An arginine on a helix of the target stands out at this site, its long charged side chain bordering a largely nonpolar patch of proline, methionine, alanine, valine and isoleucine. The target is a DUF1330 domain-containing protein from Rhodobacterales, and the binder is a helical minibinder of 88 residues.

Target sequence: MTAYAVVTLNVTDPDMMARYREAAGPAMEKHGVTALHVSPAPKQIEGDGPVPQIIVLLTFPSREAAEAWNTDPEIADVRAMRQNAGESNIFLL

Starting binder: SKSFKEILKEVKKVEDPDAFEKILIAIKPALTVKKLPLSDALYGIAVFNLMLKKLKEAKDPDFDEYIEAFEKLKEEHAKDFQEALLSQ

Predicted structure:
């Protein structure tokens, strides 16, 4: 069963984020991860809480694939680049 | 014309209202670039968010026109940034 995740990003180091994105393609391909939608300009239509700079909708072939992607030691350096480039939150739905 | 990276450095230095108009003038030519490279797109997103943050934190009604202008430009060009974020 296809699984979905929501990513929120607040970028503090654009150069590091670009380097992450260059490395992220192969890592996503390895686990069948697809970006369904990327918003560089999320619009808050209700509430007054903080608005992320970027929101991403991801799909995975399964929840197991999402777990494997998040824990794969072969791409740990790629995950570290993202974590150092800004504030990243990923919510598996 | 100035790159989004150069404009971001100027936004970080912004202290007064005259600087807001200078940023608005500088950003428009940078927004005309087609097939925006990924790092330039990330710098552009940073420019809009930092500029809007500074304008909103000032809590000065005289800045409402600048807030509206930057939000309109951000929305009008969101697709260009989205395409850069999805490319390669």
């Amino acid at each position: 069963m296809t699984a979905y995740a929501v990513v929120t990003l607040n970028v503090t180091d654009p150069d590091m984020m670009a380097r992450y994105r260059e490395a992220a393609g192969p890592a996503m391909e390895k686990h069948g991860v697809t970006a369904l939608h990327v918003s560089p300009a999320p619009k808050q239509i209700e509430g007054d809480g903080p608005v992320p700079q970027i929101i991403v909708l991801l799909t995975f072939p399964s929840r197991e694939a999402a777990e494997a992607w998040n824990t794969d030691p072969e791409i740990a350096d790629v995950r570290a680049m993202r974590q150092n480039a800004g504030e990243s939150n990923i919510f598996l739905l | 014309s100035k790159s989004f990276k150069e404009i971001l450095k100027e936004v970080k230095k912004v202290e007064d209202p005259d600087a807001f108009e200078k940023i608005l003038i500088a950003i428009k030519p940078a927004l005309t670039v087609k097939k925006l490279p990924l790092s330039d797109a990330l710098y552009g997103i940073a420019v809009f968010n930092l500029m809007l943050k500074k304008l909103k934190e000032a809590k000065d009604p005289d800045f409402d026109e600048y807030i509206e202008a930057f939000e309109k430009l951000k929305e009008e060009h969101a697709k260009d940034f989205q395409e850069a974020l999805l490319s390669q």

The arginine is the target's R21, which forms the helical side of the site with P14, D15, M17 and A18. The binder's third helix runs across these residues and on to the target's Q53 and I54. Its fourth helix covers the target's strand residue V38 and loop residues P40 and A41. All structures and effects on binding here are computed, and none has been tested by experiment.

## Variant 1: position 74

The first substitution is K to G at position 74, where the lysine on the binder's fourth helix rests against the target's A41. If you make this change, predicted binding stays about the same, and the starting design is retained. The glycine keeps no steady contact with the target, which suggests that the lysine's contact contributes little.

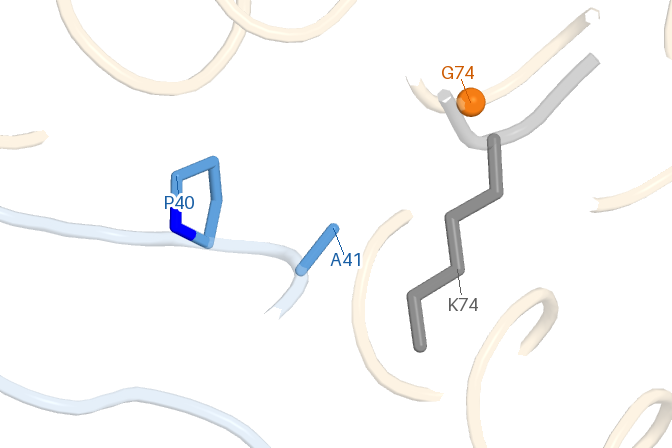
K to G at position 74 beside the target's P40 and A41, with the old side chain in gray, the new residue in orange and target residues in blue. Throughout, dashed lines are the polar contacts of just the one model drawn; a bond that most other predictions lack is treated as absent in the text.

## Variant 2: position 85

The binder's L85, late in the fourth helix, lies against the target's V38 and P40, while its backbone hydrogen-bonds to the target's R21. In the variant with L to V at position 85, the binder's predicted hold is weaker, so leucine stays. The model cannot place this binder with confidence. Valine is nonpolar too, but may be too short to reach the target's strand.

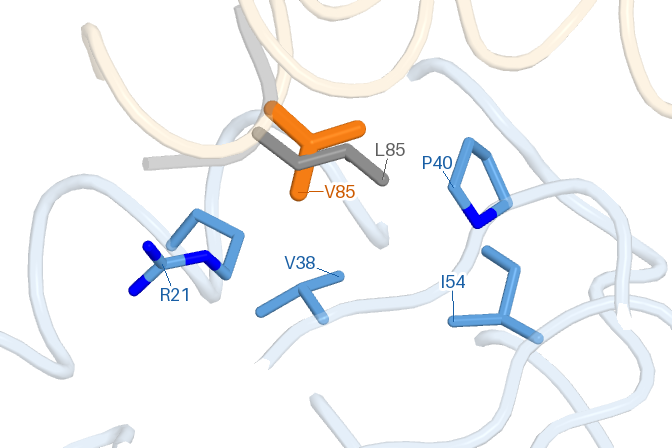
L to V at position 85, with the target's R21, V38, P40 and I54.

## Variant 3: positions 85 and 86

This variant combines L to Q at position 85 with L to F at position 86, replacing leucines that both touch the target's V38. When it comes to this pair, predicted binding gets much worse, and neither is kept. No reliable bound arrangement emerges. A polar amide may suit the valine poorly, or the ring may crowd the strand, but the effects cannot be separated.

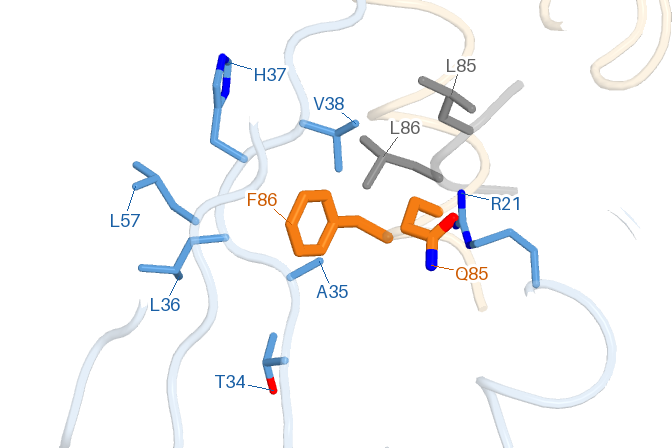
L to Q at position 85 and L to F at position 86, laid onto the earlier design's pose near the target's R21, L36, H37 and V38.

## Variant 4: positions 39 and 78

Here S to R at position 39 accompanies A to I at position 78. The serine only grazes the target's A18, and the alanine its P40 and A41. If you make both substitutions, binding is predicted to drop sharply, and the starting design stands. The binder's placement becomes uncertain. Small residues may be needed here to let the helices approach, though either substitution could be responsible.

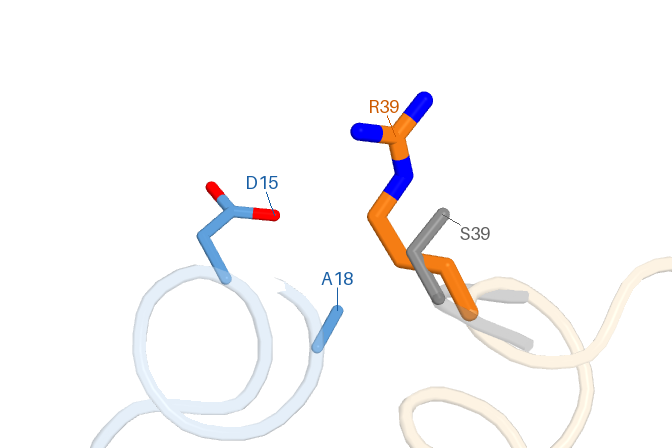
S to R at position 39, laid onto the earlier design's pose beside the target's D15 and A18.

## Variant 5: position 42

The substitution is L to F at position 42, on the third helix, where leucine meets the target's P14, M17 and A18. In this variant, the binder's predicted hold is stronger, and it becomes the best design so far.

The phenylalanine keeps those contacts and also reaches the target's V11, R21 and I54, although the binder's L85 loses touch with the target's P40. The broad, flat ring probably fills the space between the target's helix and strands more completely, burying nonpolar surface that leucine leaves open.

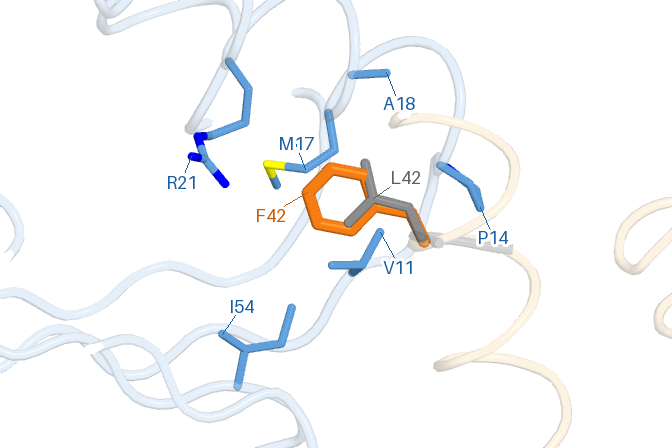
L to F at position 42 among the target's V11, P14, M17, A18, R21 and I54.

## Variant 6: positions 38 and 39

Next come L to M at position 38 and S to M at position 39. The leucine leans on the target's A18 and R21, while the serine skims its P14, D15 and A18. With these substitutions, modelled binding gets worse, and both are dropped.

The binder's M38 retains the target's R21 and its M39 takes over the target's A18, but the salt bridge from binder K5 to target D15 disappears. That loss, or the cost of ordering flexible methionines, may account for the decline.

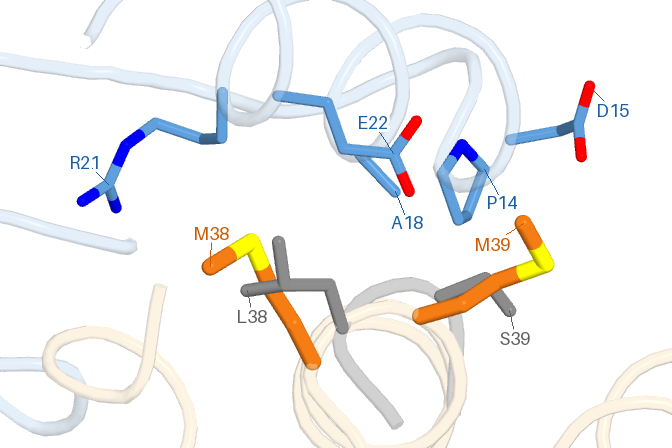
L to M at position 38 and S to M at position 39, with the target's P14, D15, A18, R21 and E22.

## Variant 7: position 85

The binder's L85 now touches the target's V38 and keeps its backbone bond to the target's R21. If you change L to E at position 85, predicted binding falls steeply, so leucine remains. The model finds no convincing complex. Although a glutamate might seem a natural partner for the arginine, the existing bond uses the backbone, and the side chain probably brings its charge against nonpolar valine.

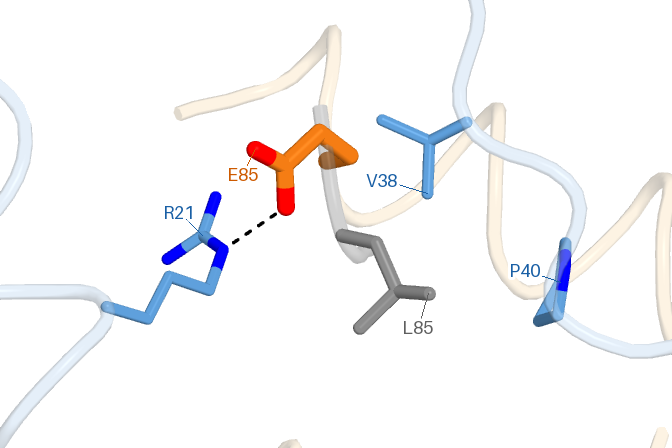
L to E at position 85, with the target's R21, V38 and P40.

## Variant 8: position 42

Changing F to M at position 42 replaces the ring that spans from the target's helix to its V11 and I54. In this variant, the computed hold is weaker, and phenylalanine stays. The binder adopts a different pose, with the methionine touching only the target's P14. Nonpolar character alone appears insufficient, and the ring's rigid shape may help set the binder's orientation.

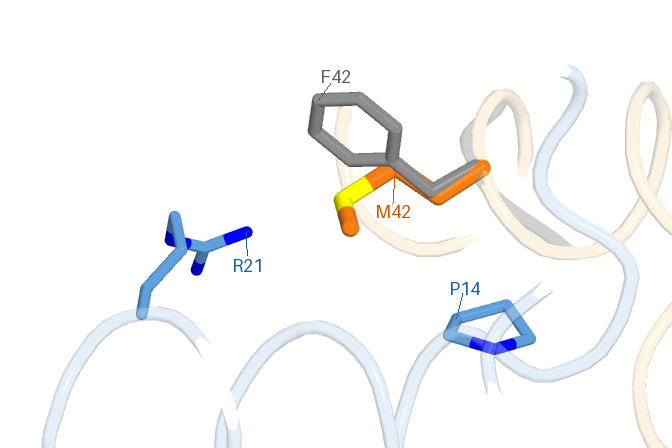
F to M at position 42 near the target's P14 and R21, with the old binder laid onto the new pose.

## Variant 9: position 46

The binder's A46 sits one helical turn beyond its F42 and has no lasting contact with the target. When it comes to A to V at position 46, predicted binding gets better, making this the best design so far. The valine reaches the target's V11. Its extra methyl groups likely close a small gap and extend the nonpolar patch around the ring.

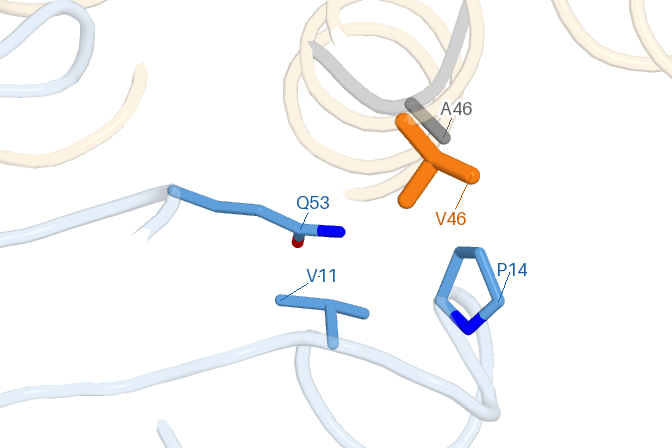
A to V at position 46, with the target's V11, P14 and Q53.

## Variant 10: position 82

On the fourth helix, the binder's Q82 hydrogen-bonds to the backbone of the target's V38 and lies against its P40. If you change Q to V at position 82, binding is expected to go down, so glutamine is kept.

Valine still meets the proline but cannot form that bond, and the binder's L85 and L86 both lose the target's V38. The glutamine seems to pin this end of the helix to the strand, holding its neighbours in place.

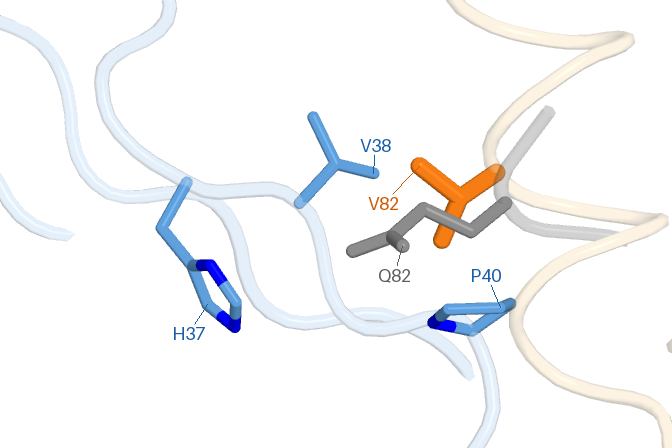
Q to V at position 82, with the target's H37, V38 and P40.

## Variant 11: positions 42 and 46

This variant pairs F to W at position 42 with V to I at position 46. Both old residues touch the target's V11, and the phenylalanine also covers its helix and I54. Here the binder's predicted hold is far weaker, and the pair is discarded. No dependable pose is found. Enlarging adjacent side chains may overfill the space they share, though neither substitution is tested alone.

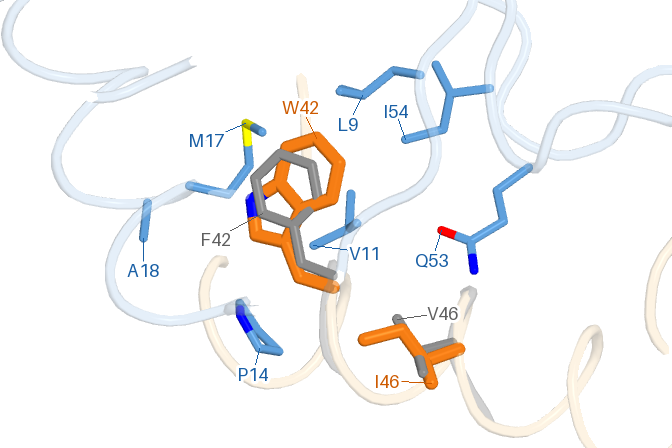
F to W at position 42 and V to I at position 46, with target residues including V11, P14, M17 and I54.

## Variant 12: position 82

Changing Q to F at position 82 replaces the glutamine that bonds to the target's V38 backbone and touches its P40. For this substitution, predicted binding gets much worse, and glutamine again stays.

The ring contacts both of those residues, but the hydrogen bond is gone, and the binder's L85 and L86 come away from the target's V38. As with valine, nonpolar contact appears unable to replace the bond, and the added bulk may also prop the helix off the strand.

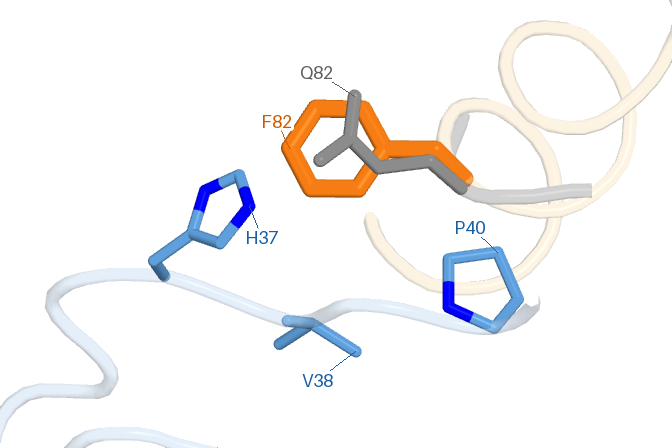
Q to F at position 82, with the target's H37, V38 and P40.

## Variant 13: positions 22 and 85

The substitutions are K to E at position 22 and L to I at position 85. The lysine, on the second helix, has no regular target partner, while the leucine touches the target's V38 and bonds through its backbone to the target's R21. If you make both, predicted binding goes up, and they pass together into the best design so far.

The glutamate stays out of the interface, the isoleucine repeats the leucine's contacts, and the binder's F42 loses the target's V11. These contacts do not explain the gain, and neither substitution can be credited alone.

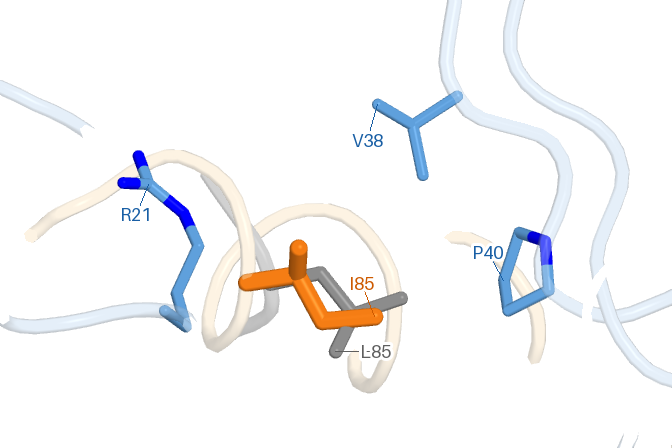
L to I at position 85, with the target's R21, V38 and P40.

## Variant 14: positions 42 and 45

Here F to K at position 42 comes with I to E at position 45. The ring covers the target's helix and I54, and the isoleucine bridges its P40 and I54. In this variant, the modelled hold is far weaker, and neither substitution is kept. The binder has no well-defined place on the target. A likely cause is the cost of stripping water from charged groups to bury them against nonpolar surface.

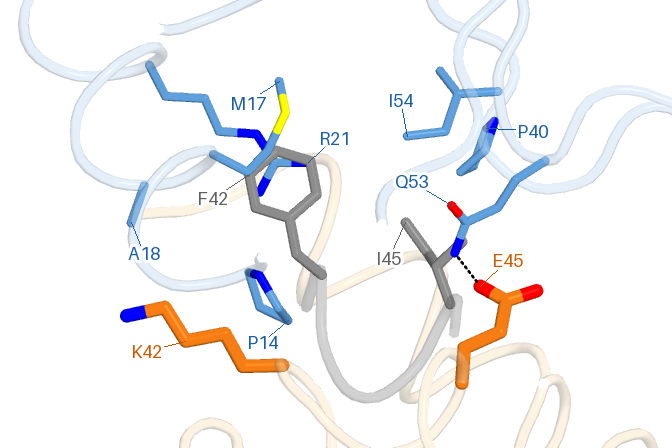
F to K at position 42 and I to E at position 45, with target residues including P14, M17, R21, P40 and I54.

## Variant 15: positions 42 and 78

This variant joins F to Y at position 42 with A to L at position 78. The phenylalanine contacts the target's P14, M17, A18, R21 and I54, while the alanine just brushes its P40 and A41. When it comes to this pair, predicted binding gets much worse, so both are set aside.

Tyrosine keeps the ring's contacts and leucine settles against the target's P40 and A41, so the contacts leave the loss unexplained. A buried hydroxyl and crowding at the loop are both possible.

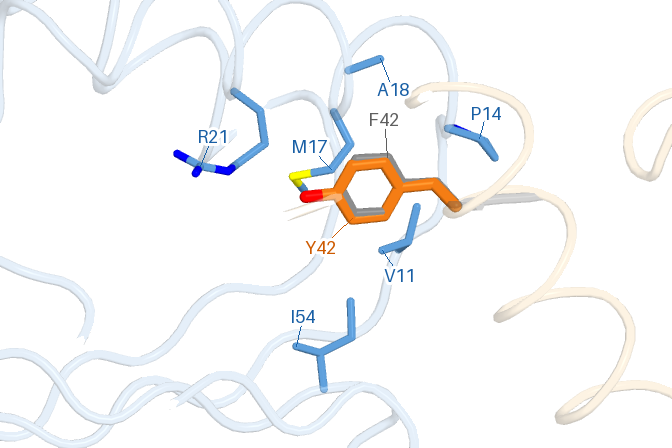
F to Y at position 42 among the target's V11, P14, M17, A18, R21 and I54.

## Variant 16: position 43

The binder's Y43 lies over the target's P14 and D15 and hydrogen-bonds to that aspartate. If you change Y to M at position 43, computed binding drops sharply, and tyrosine stays. The bound arrangement is no longer predicted with confidence. Tyrosine probably suits this spot by offering a flat face to the proline and a hydroxyl to the carboxylate, and methionine offers neither.

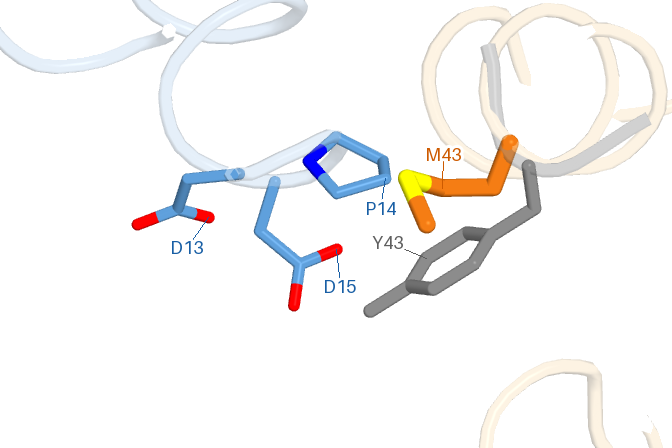
Y to M at position 43, laid onto the earlier design's pose beside the target's D13, P14 and D15.

## Variant 17: positions 42 and 75

Now F to L at position 42 is paired with E to N at position 75. The ring spans the target's helix and I54, and the glutamate lightly touches its K43. In this variant, the predicted hold is weaker, and the best design so far is unchanged.

Leucine keeps the target's P14, M17 and A18 but misses its R21 and I54, while the asparagine only grazes its A41. Since variant 5 compares leucine and phenylalanine directly, losing the ring is the likelier cause.

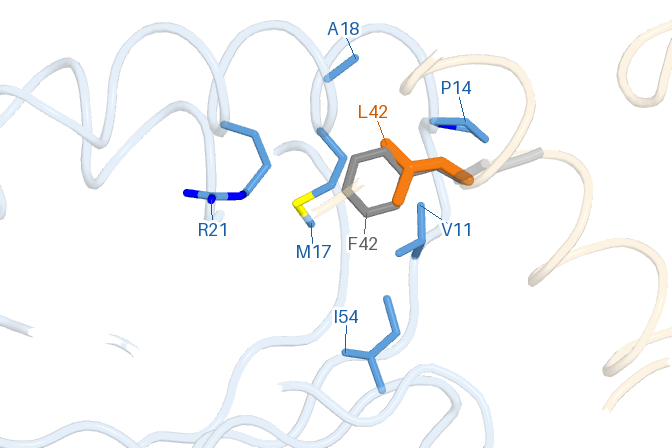
F to L at position 42 among the target's V11, P14, M17, A18, R21 and I54.

## Variant 18: positions 42 and 81

The substitutions are F to I at position 42 and F to Q at position 81. The first ring sits against the target's helix and I54, the second against its P40. With both replaced, predicted binding gets much worse, and neither change is carried forward.

Isoleucine touches the target's V11, P14, M17 and A18 but not its R21 or I54, and the new glutamine finds no steady partner. The binder's A78 now meets the target's P40, but its Q82 loses both that proline and the hydrogen bond, and its I85 leaves the target's V38. The fourth helix appears to lose its seating, though either substitution could contribute.

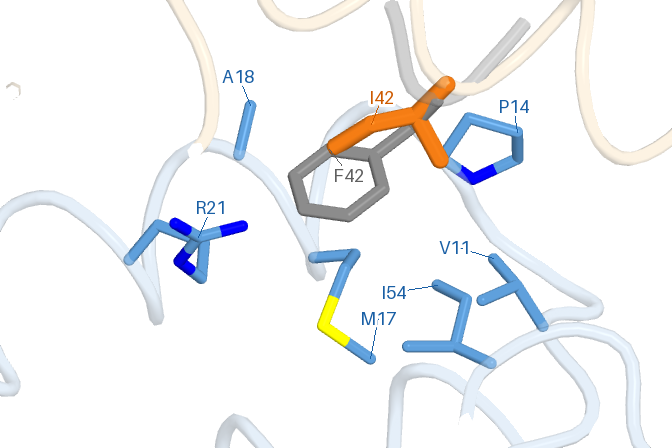
F to I at position 42 among the target's V11, P14, M17, A18, R21 and I54.

## What the predictions favor

The best design overall is variant 13, which is predicted to bind far better than the start and has a confidently modelled interface. It carries K to E at position 22, L to F at position 42, A to V at position 46 and L to I at position 85.

Final binder: SKSFKEILKEVKKVEDPDAFEEILIAIKPALTVKKLPLSDAFYGIVVFNLMLKKLKEAKDPDFDEYIEAFEKLKEEHAKDFQEAILSQ

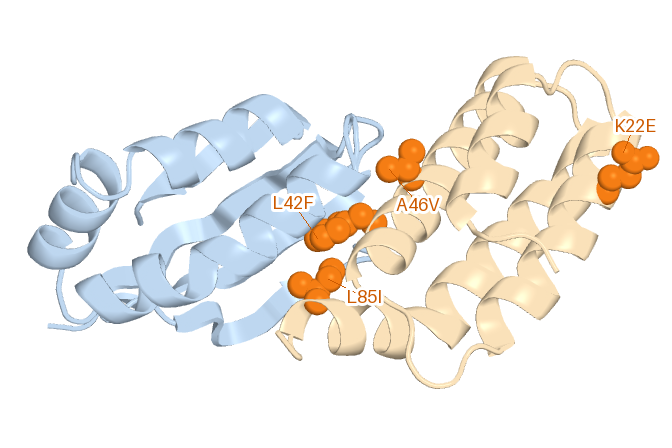
The whole final complex, with the target in pale blue, the binder in pale orange and the side chains that differ from the start as orange spheres.

On the binder's third helix, the predictions favor a closely fitted nonpolar surface. It centres on phenylalanine at position 42, between the target's helix and I54, with valine at 46 against the target's V11 and tyrosine at 43 bonding to its D15. The binder's L38 and I45 complete this surface, though neither is varied alone.

On the fourth helix, they favor glutamine at position 82 for its bond to the target's V38 backbone, and leucine or isoleucine at 85, whose backbone bonds to the target's R21. The binder's F81 and L86 add nonpolar contact with the target's P40 and V38, while the side chain at 74 appears dispensable.

The predictions disfavor leucine or methionine at position 42, methionine at 43, a nonpolar replacement at 82, and a shorter or charged side chain at 85. Paired substitutions give less certain warnings against charge at 42 and 45, further bulk at 42 and 46, and large side chains at 39 and 78.